# Designing a minibinder for a phasin domain-containing protein

The target is a phasin domain-containing protein from unclassified Picosynechococcus.

Target sequence: MACQRIDPVVYECQELLETINNVVIEAQTITQSEQMAEGEEPNLDIWLQAADILSKGSEAIANVNIDDSILQNYQTQVSDIYNEQAQATYTMVEAWQKKDLEKAMAAQARAQTAGQLEKTTGESLNNYCQDKEKELPSAP

Starting binder: DDYSKRRKIRKKIRKKKEKEVEEAKEELEEVEEELEDDDDDDLIAKMLEIIFKIFALIILIALLLF

Predicted complex (target, then binder):
Amino acid sequence: MACQRIDPVVYECQELLETINNVVIEAQTITQSEQMAEGEEPNLDIWLQAADILSKGSEAIANVNIDDSILQNYQTQVSDIYNEQAQATYTMVEAWQKKDLEKAMAAQARAQTAGQLEKTTGESLNNYCQDKEKELPSAP
Amino acid sequence: DDYSKRRKIRKKIRKKKEKEVEEAKEELEEVEEELEDDDDDDLIAKMLEIIFKIFALIILIALLLF
Repeated sequence: MACQRIDPVVYECQELLETINNVVIEAQTITQSEQMAEGEEPNLDIWLQAADILSKGSEAIANVNIDDSILQNYQTQVSDIYNEQAQATYTMVEAWQKKDLEKAMAAQARAQTAGQLEKTTGESLNNYCQDKEKELPSAP
Repeated sequence: DDYSKRRKIRKKIRKKKEKEVEEAKEELEEVEEELEDDDDDDLIAKMLEIIFKIFALIILIALLLF
């Protein structure tokens, strides 16, 4: 018999947010040495690895088992955002190699747009999941 | 409450990096003025470095939003 005491939506929130945080931590770890100090060239291999982490992270996020329709929408939005950031990173690395200013500026704009969407989506997702935790039954 | 504490820490770090983005954008504008007067490879390379720096900061900021 199942002994689960957590609301299914709260459990799905925890799994989705944990999956997102694992992607973020992995990407942060690989890029932590890329402070872009004056005179230093970017390590393109590190940024390609970061793009791979974000791309695979997008797929991992999409594959979390979510039944709640509102969480499914957030799941799709975050997955798309991380894929956009991955693609922007691949584009930026190519632009650097080819000294292509227009492509570099386009990659920067693409990452900026995805980042703004992530800010909005992240706040909404966190609020939704916090609200669901507040709905849990209380003893009194 | 560890969740709330982590969000506050990430927000502080994010604001610092956003200030760095604004500083890098100002530097880019200064270099862009030089490029309009003199179209050479050294200025193009300098612009590309600044653009990559701004891009890197944008990605690092995005990693701090959750």

All structures and binding effects described here come from computation, and none has been measured.

## Round 1: What do F52P, F55W, L63S and L65M do together?

Prediction: The variant ranks far lower than the starting design, which remains the current lead.

In the binder's second helix, Phe52 originally lies among target Pro42, Leu44, Trp47, Met92 and Trp96, while Phe55 meets Ala88, Thr89, Met92 and Ala111. Binder Leu63 rests by target Val24, and Leu65, in the tail, by Glu118 and Lys119. The variant cannot be placed reliably, so its contacts are unknown. Proline may disrupt the helix while removing an aromatic ring, but its effect is not isolated.

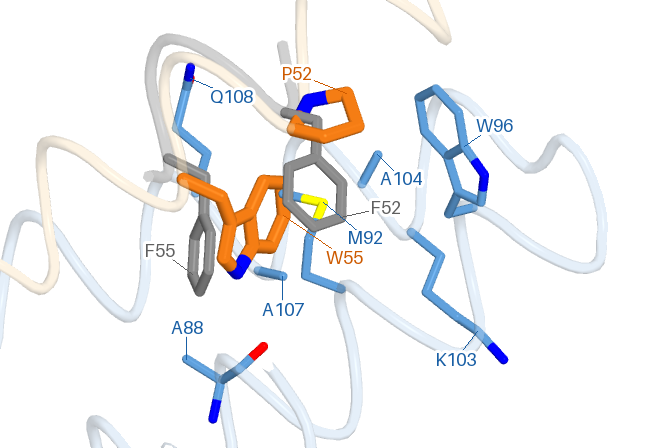
F55W and F52P, overlaid on the earlier pose near target Met92, Trp96 and Gln108, with old side chains gray, new ones orange and target residues blue. Throughout, dashed lines are the polar contacts of just the one model drawn; the text follows the consensus of the predictions, so the two can differ.

## Round 2: Does R6S make a difference?

Prediction: Binding is expected to stay about the same.

Position 6, in the binder's first helix, makes no lasting contact with the target as either arginine or serine, which probably explains why its charge is dispensable. The current lead keeps Arg6.

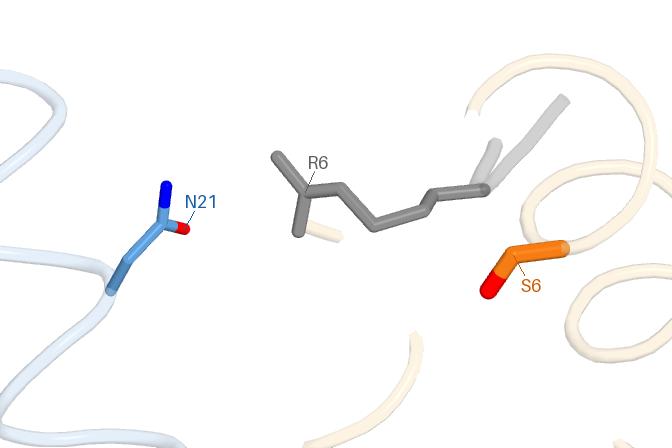
R6S, shown with target Asn21.

## Round 3: What happens with R6N, K17T, M47F and I51H?

Prediction: This set is predicted to impair binding severely and is dropped.

The binder shifts on the target. Its Ile51 lay against target Leu101, Ala104, Met105 and Gln108, whereas His51 sits by Ala88 and Met92 and hydrogen-bonds to Thr89 and Gln108. Binder Phe47 spreads beyond methionine's contact with target Leu101 to Met92, Met105 and Gln108. Neither Asn6 nor Thr17 engages the target. The new rings may push the second helix out of place, though neither is tested alone.

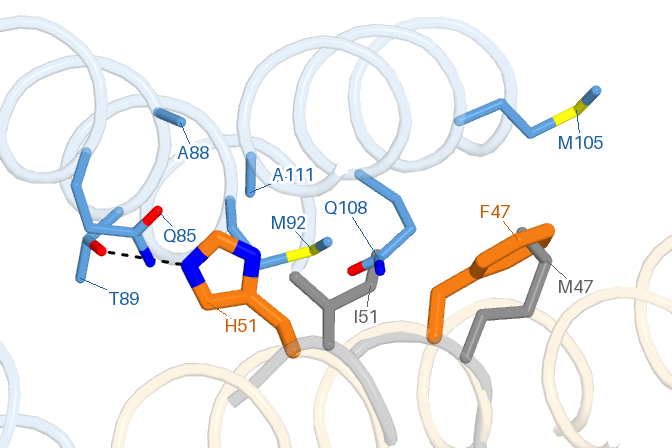
I51H and M47F near target Thr89, Met92, Met105 and Gln108, with the old binder overlaid on the new pose.

## Round 4: How does Y3F fare?

Prediction: It ranks level with the current lead and is not kept.

Tyr3, early in the binder's first helix, touches and hydrogen-bonds to target Asn126. Phenylalanine lacks the hydroxyl group and holds no steady contact, suggesting that this interaction contributes little.

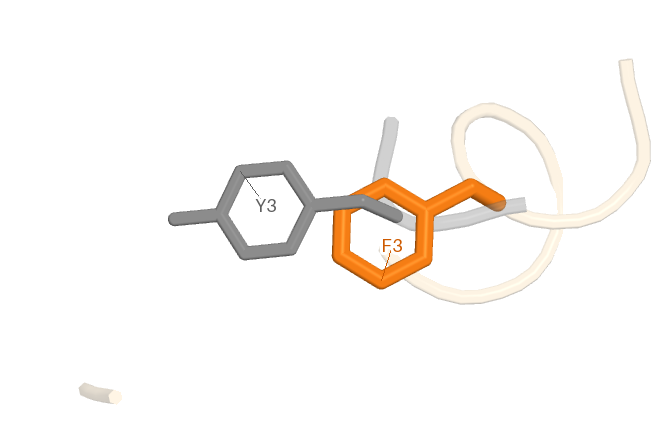
Y3F, with the old binder overlaid on the new pose and no target residue near enough to draw.

## Round 5: What does reversing a charge with K17D do?

Prediction: The ranking hardly moves, so Lys17 stays.

This first-helix lysine only grazes target Gln35, and aspartate has no regular partner. Elsewhere, binder Arg7 gains hydrogen bonds to target Asn127 and Gln130, while binder Leu63 loses its packing against Gln28. These changes may offset each other or simply matter little.

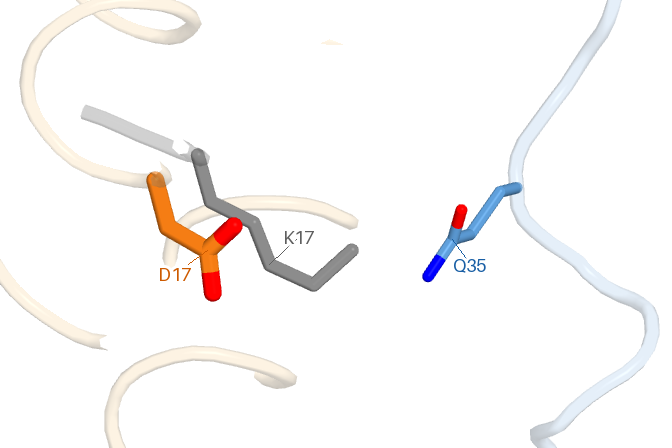
K17D beside target Gln35.

## Round 6: How does the interface respond to I51Y?

Prediction: Modelled binding is essentially unchanged, and the current lead stands.

Binder Tyr51 retains isoleucine's contacts with target Leu101, Met105 and Gln108 but gives up Ala104. Binder Phe55 and Ile58 also come against Gln108. A large ring apparently fits here, so bulk at position 51 alone is unlikely to explain round 3.

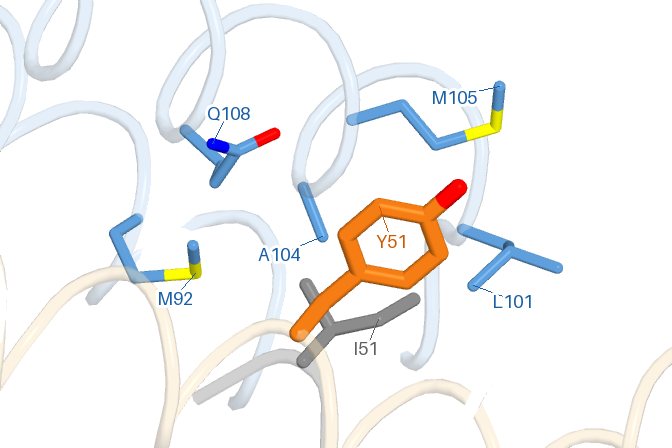
I51Y among target Leu101, Ala104, Met105 and Gln108.

## Round 7: What comes of R14E, F55M, L65N and F66N?

Prediction: Together they rank about the same as the current lead, and none is adopted.

Binder Glu14 removes a positive charge close to target Lys119. Met55 preserves much of phenylalanine's packing, against target Thr89, Met92 and Ala111. In the binder's tail, Asn65 only brushes leucine's former partners, while Asn66 trades hydrophobic contacts with target Ile20 and Val78 for Val24 and hydrogen bonds to Tyr82 and Glu118. Reduced repulsion and new polar bonds may balance the lost packing.

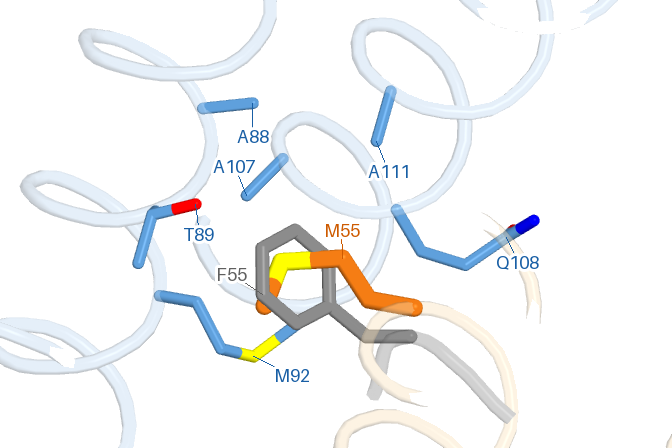
F55M near target Thr89, Met92, Gln108 and Ala111.

## Round 8: Where do M47I, F52W, I54Q and I59V leave the design?

Prediction: They are predicted to impair binding, so the current lead is retained.

All lie in the binder's second helix. Ile47 still meets target Leu101, Trp52 adds Val93 to phenylalanine's partners, and Gln54 adds a hydrogen bond to the existing contact with Gln108. The shorter Val59 keeps target Trp47 but loses Gln85. Crowding at position 52 or looser packing at 59 could be responsible, but the contacts give no clear explanation.

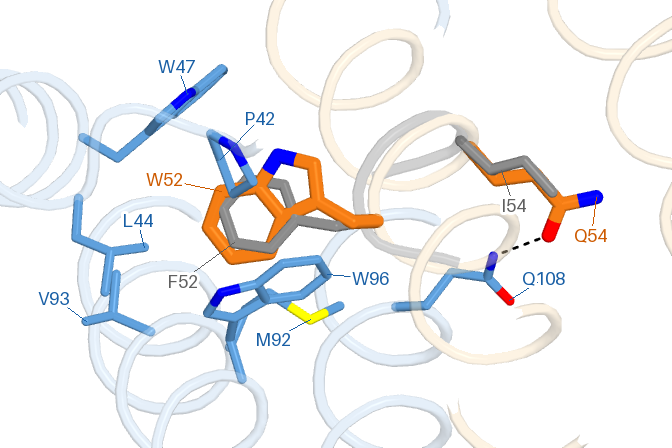
F52W and I54Q with target Trp47, Met92, Val93, Trp96 and Gln108.

## Round 9: What is the effect of I51T?

Prediction: I51T is predicted to improve binding, and this variant becomes the current lead.

The smaller, more polar threonine stays against target Ala104 and Met105 while releasing Leu101 and Gln108. Farther along the helix, binder Phe55 and Ile58 reach target Gln108, and binder Ala56 reaches Met36. A smaller side chain may let the helix settle more comfortably. However, tyrosine produced the same new Gln108 contacts without a gain, so those alone do not account for it.

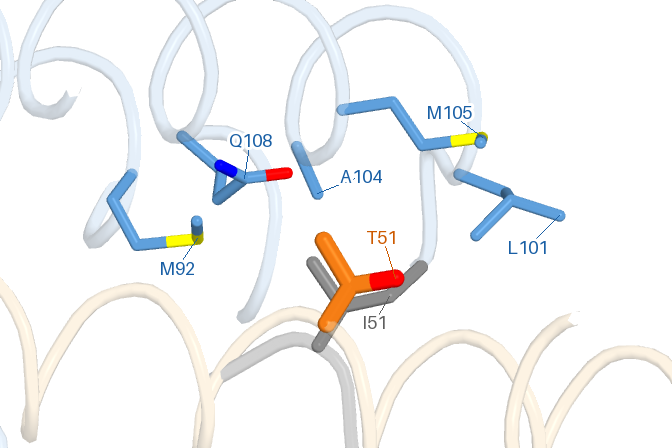
I51T among target Leu101, Ala104, Met105 and Gln108.

## Round 10: What follows from Y3I, S4A, M47A and L65P?

Prediction: The combination ranks higher, and all four replacements join Thr51 in the current lead.

In the binder's tail, Leu65 lay by the target's charged Glu118 and Lys119. Pro65 instead meets Val24 and Ile25, plausibly a better match for a nonpolar side chain. Binder Ala47 still reaches target Leu101, Ile3 skims Gln130, and position 4 remains out of contact.

Elsewhere, binder Arg10 forms a salt bridge with target Glu118 and Arg7 hydrogen-bonds to Asn127 and Gln130, although the backbone hydrogen bond between binder Leu63 and target Gln28 disappears. The rearranged tail may help, but no single replacement can take the credit.

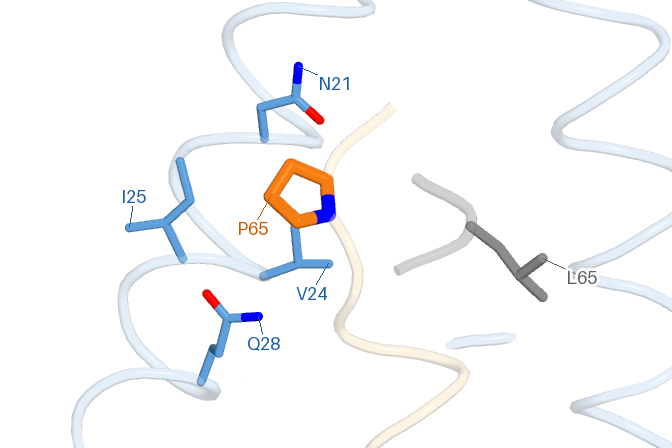
L65P near target Asn21, Val24, Ile25 and Gln28, with the old binder overlaid on the new pose.

## Round 11: Do R7Q, A24L, E30K and L48I change the picture?

Prediction: No appreciable change in binding is expected, and the set is left behind.

Binder Gln7 keeps arginine's hydrogen bond to target Asn127 but loses the one to Gln130. Ile48 covers target Trp96, Lys99 and Leu101 as leucine did, adding Asp100, so the two hydrophobic shapes appear comparable here. Binder positions 24 and 30 stay clear of the target.

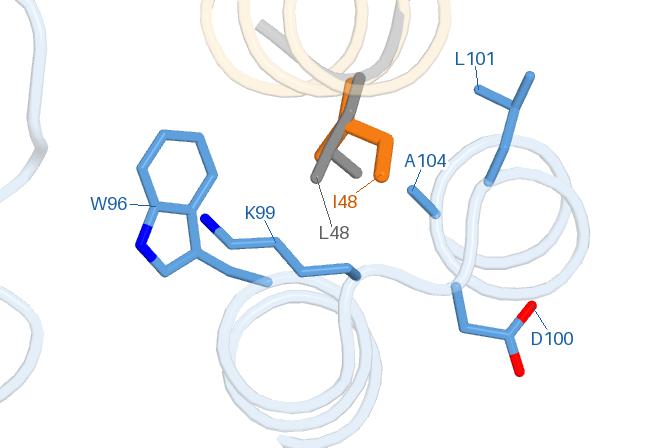
L48I beside target Trp96, Lys99, Asp100 and Leu101.

## Round 12: What does adding a charge with I44K do?

Prediction: The variant ranks alongside the current lead, which keeps Ile44.

That isoleucine, in the binder's second helix, leans on target Leu101, while lysine makes only glancing contact. This hydrophobic interaction seems to carry little weight.

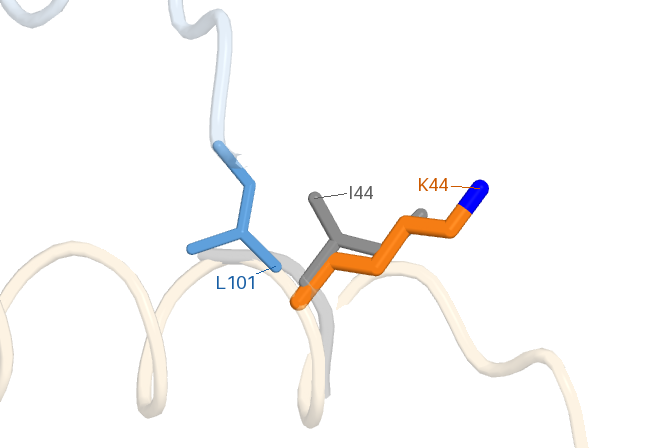
I44K next to target Leu101.

## Round 13: How does L60M compare?

Prediction: Computed binding is much the same, so Leu60 remains.

Both side chains reach from the second helix to target Trp47, and methionine probably offers the ring a similar nonpolar surface. A new backbone hydrogen bond between binder Ala62 and target Tyr82 brings no evident advantage.

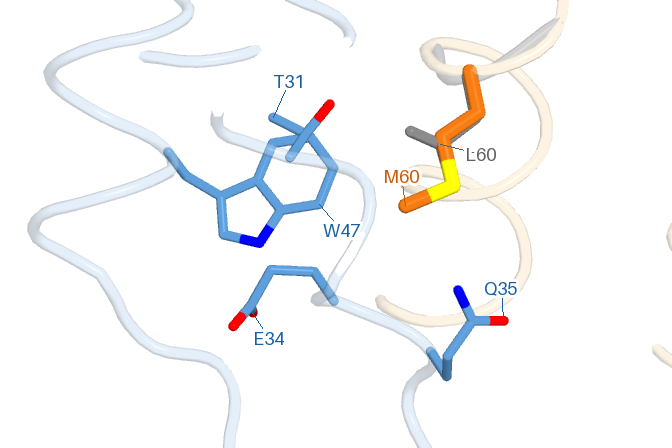
L60M with target Thr31, Glu34, Gln35 and Trp47.

## Round 14: What does R7Q do alone?

Prediction: It leaves the ranking about where it was and is not carried forward.

Binder Gln7 stays against target Asn126 but lacks arginine's hydrogen bonds to Asn127 and Gln130. Such bonds may be worth little because water can satisfy the same polar groups.

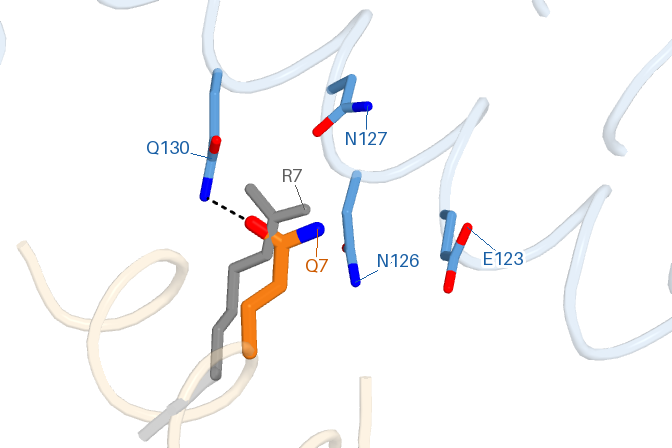
R7Q near target Asn126, Asn127 and Gln130.

## Round 15: Does A45M alter the result?

Prediction: The variant and the current lead rank similarly, and Ala45 stays.

Alanine at this second-helix position has no stable target contact, whereas the longer methionine reaches target Lys99. Touching a flexible lysine in a loop may bury too little surface to matter.

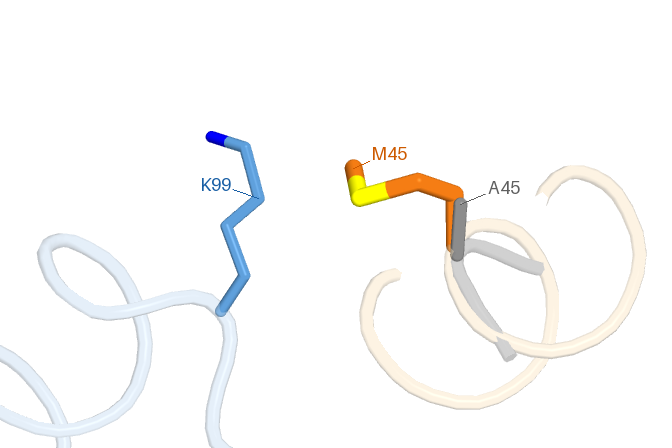
A45M beside target Lys99.

## Round 16: How do R7N, E32W, I58Q and P65V fare together?

Prediction: The design ranks lower, and the replacements are discarded.

Binder Ile58 spanned target Gln108, Ala111 and Gln112, but glutamine retains only Gln112. Val65 moves from proline's place by target Val24 and Ile25 to Asn21, and binder Leu63 loses Val24 and Gln28. These packing losses may outweigh binder Trp32's broader contact with target Leu101 and Met105. Binder Asn7 still forms hydrogen bonds, now to target Asn126 and Asn127.

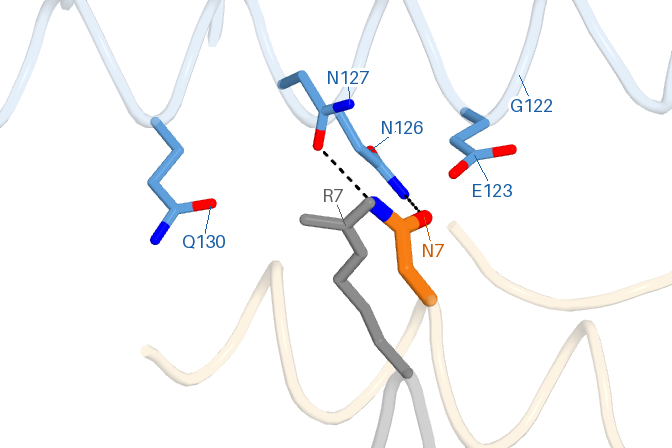
R7N near target Asn126, Asn127 and Gln130.

## Round 17: What about E32R, F52Y, F55M and I58S?

Prediction: These replacements are predicted to impair binding sharply, and the current lead holds.

Binder Tyr52 hydrogen-bonds to target Trp47 and swaps Leu44 for Met36, while Arg32 rests against Met105. Binder Met55 loses target Ala88 and Ala111, and Ser58 loses Gln108 and Ala111. Since Met55 was tolerated in round 7, the hydroxyl in a hydrophobic pocket and the small polar residue at 58 are likelier suspects, though the effects cannot be separated.

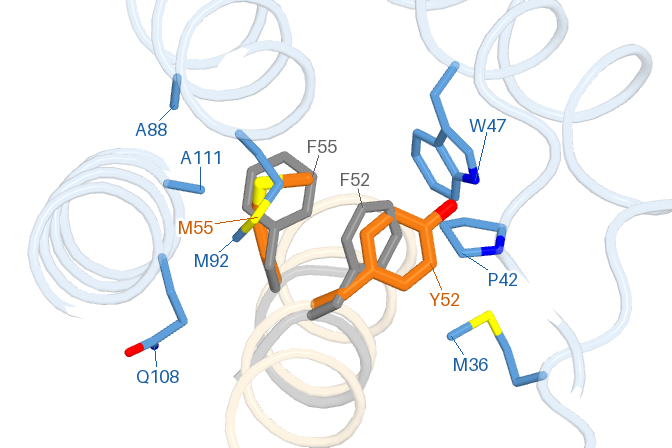
F52Y and F55M with target Met36, Trp47, Ala88, Met92 and Ala111.

## Round 18: Does K11R shift the ranking?

Prediction: The ranking is effectively unchanged, and Lys11 is retained.

Arginine reaches from the binder's first helix to form a salt bridge with target Glu123, where lysine had no consistent partner. The cost of shedding water and fixing a long side chain may cancel the attraction.

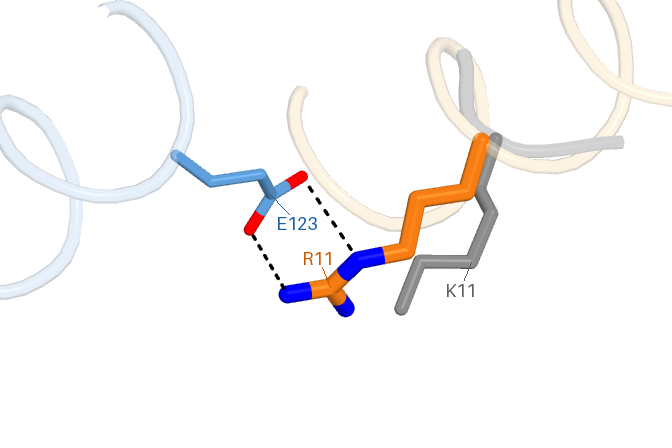
K11R beside target Glu123.

## What does this target want from a binder?

The best design comes from round 10. It carries Y3I, S4A, M47A, I51T and L65P, ranks higher than the start, and has a confidently predicted interface.

Final binder: DDIAKRRKIRKKIRKKKEKEVEEAKEELEEVEEELEDDDDDDLIAKALEITFKIFALIILIALLPF

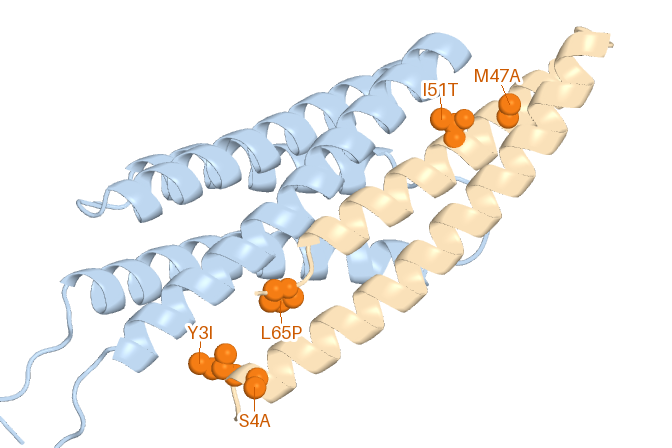
The final complex, with the target pale blue, the binder pale orange and side chains that differ from the start as orange spheres.

The predictions favor a largely hydrophobic face on the binder's second helix. Phe52 fills the pocket around target Trp47, Met92 and Trp96, while Phe55 and Ile58 cover the area around target Ala111. Aliphatic side chains complete the face: Leu48 by target Trp96, Ile59 and Leu60 by Trp47, and Leu63 by Val24.

Near target Leu101 and Met105, the favored binder has small residues: threonine at 51, the only replacement to rank higher alone, and alanine at 47. It also has proline at 65 against target Val24 and Ile25. Support for Ala47 and Pro65 comes only from a combined change.

The first helix adds polar contacts, including salt bridges from binder Arg10 and Arg14 to target Glu118, and from binder Glu18 to target Lys119. Yet every single replacement tried in that helix left predicted binding about the same.

The predictions argue for caution in replacing Phe52 or making position 58 polar. Every variant that did either ranked lower, although always with other replacements present. Overall, they favor preserving the second helix's packing over adding isolated hydrogen bonds or salt bridges.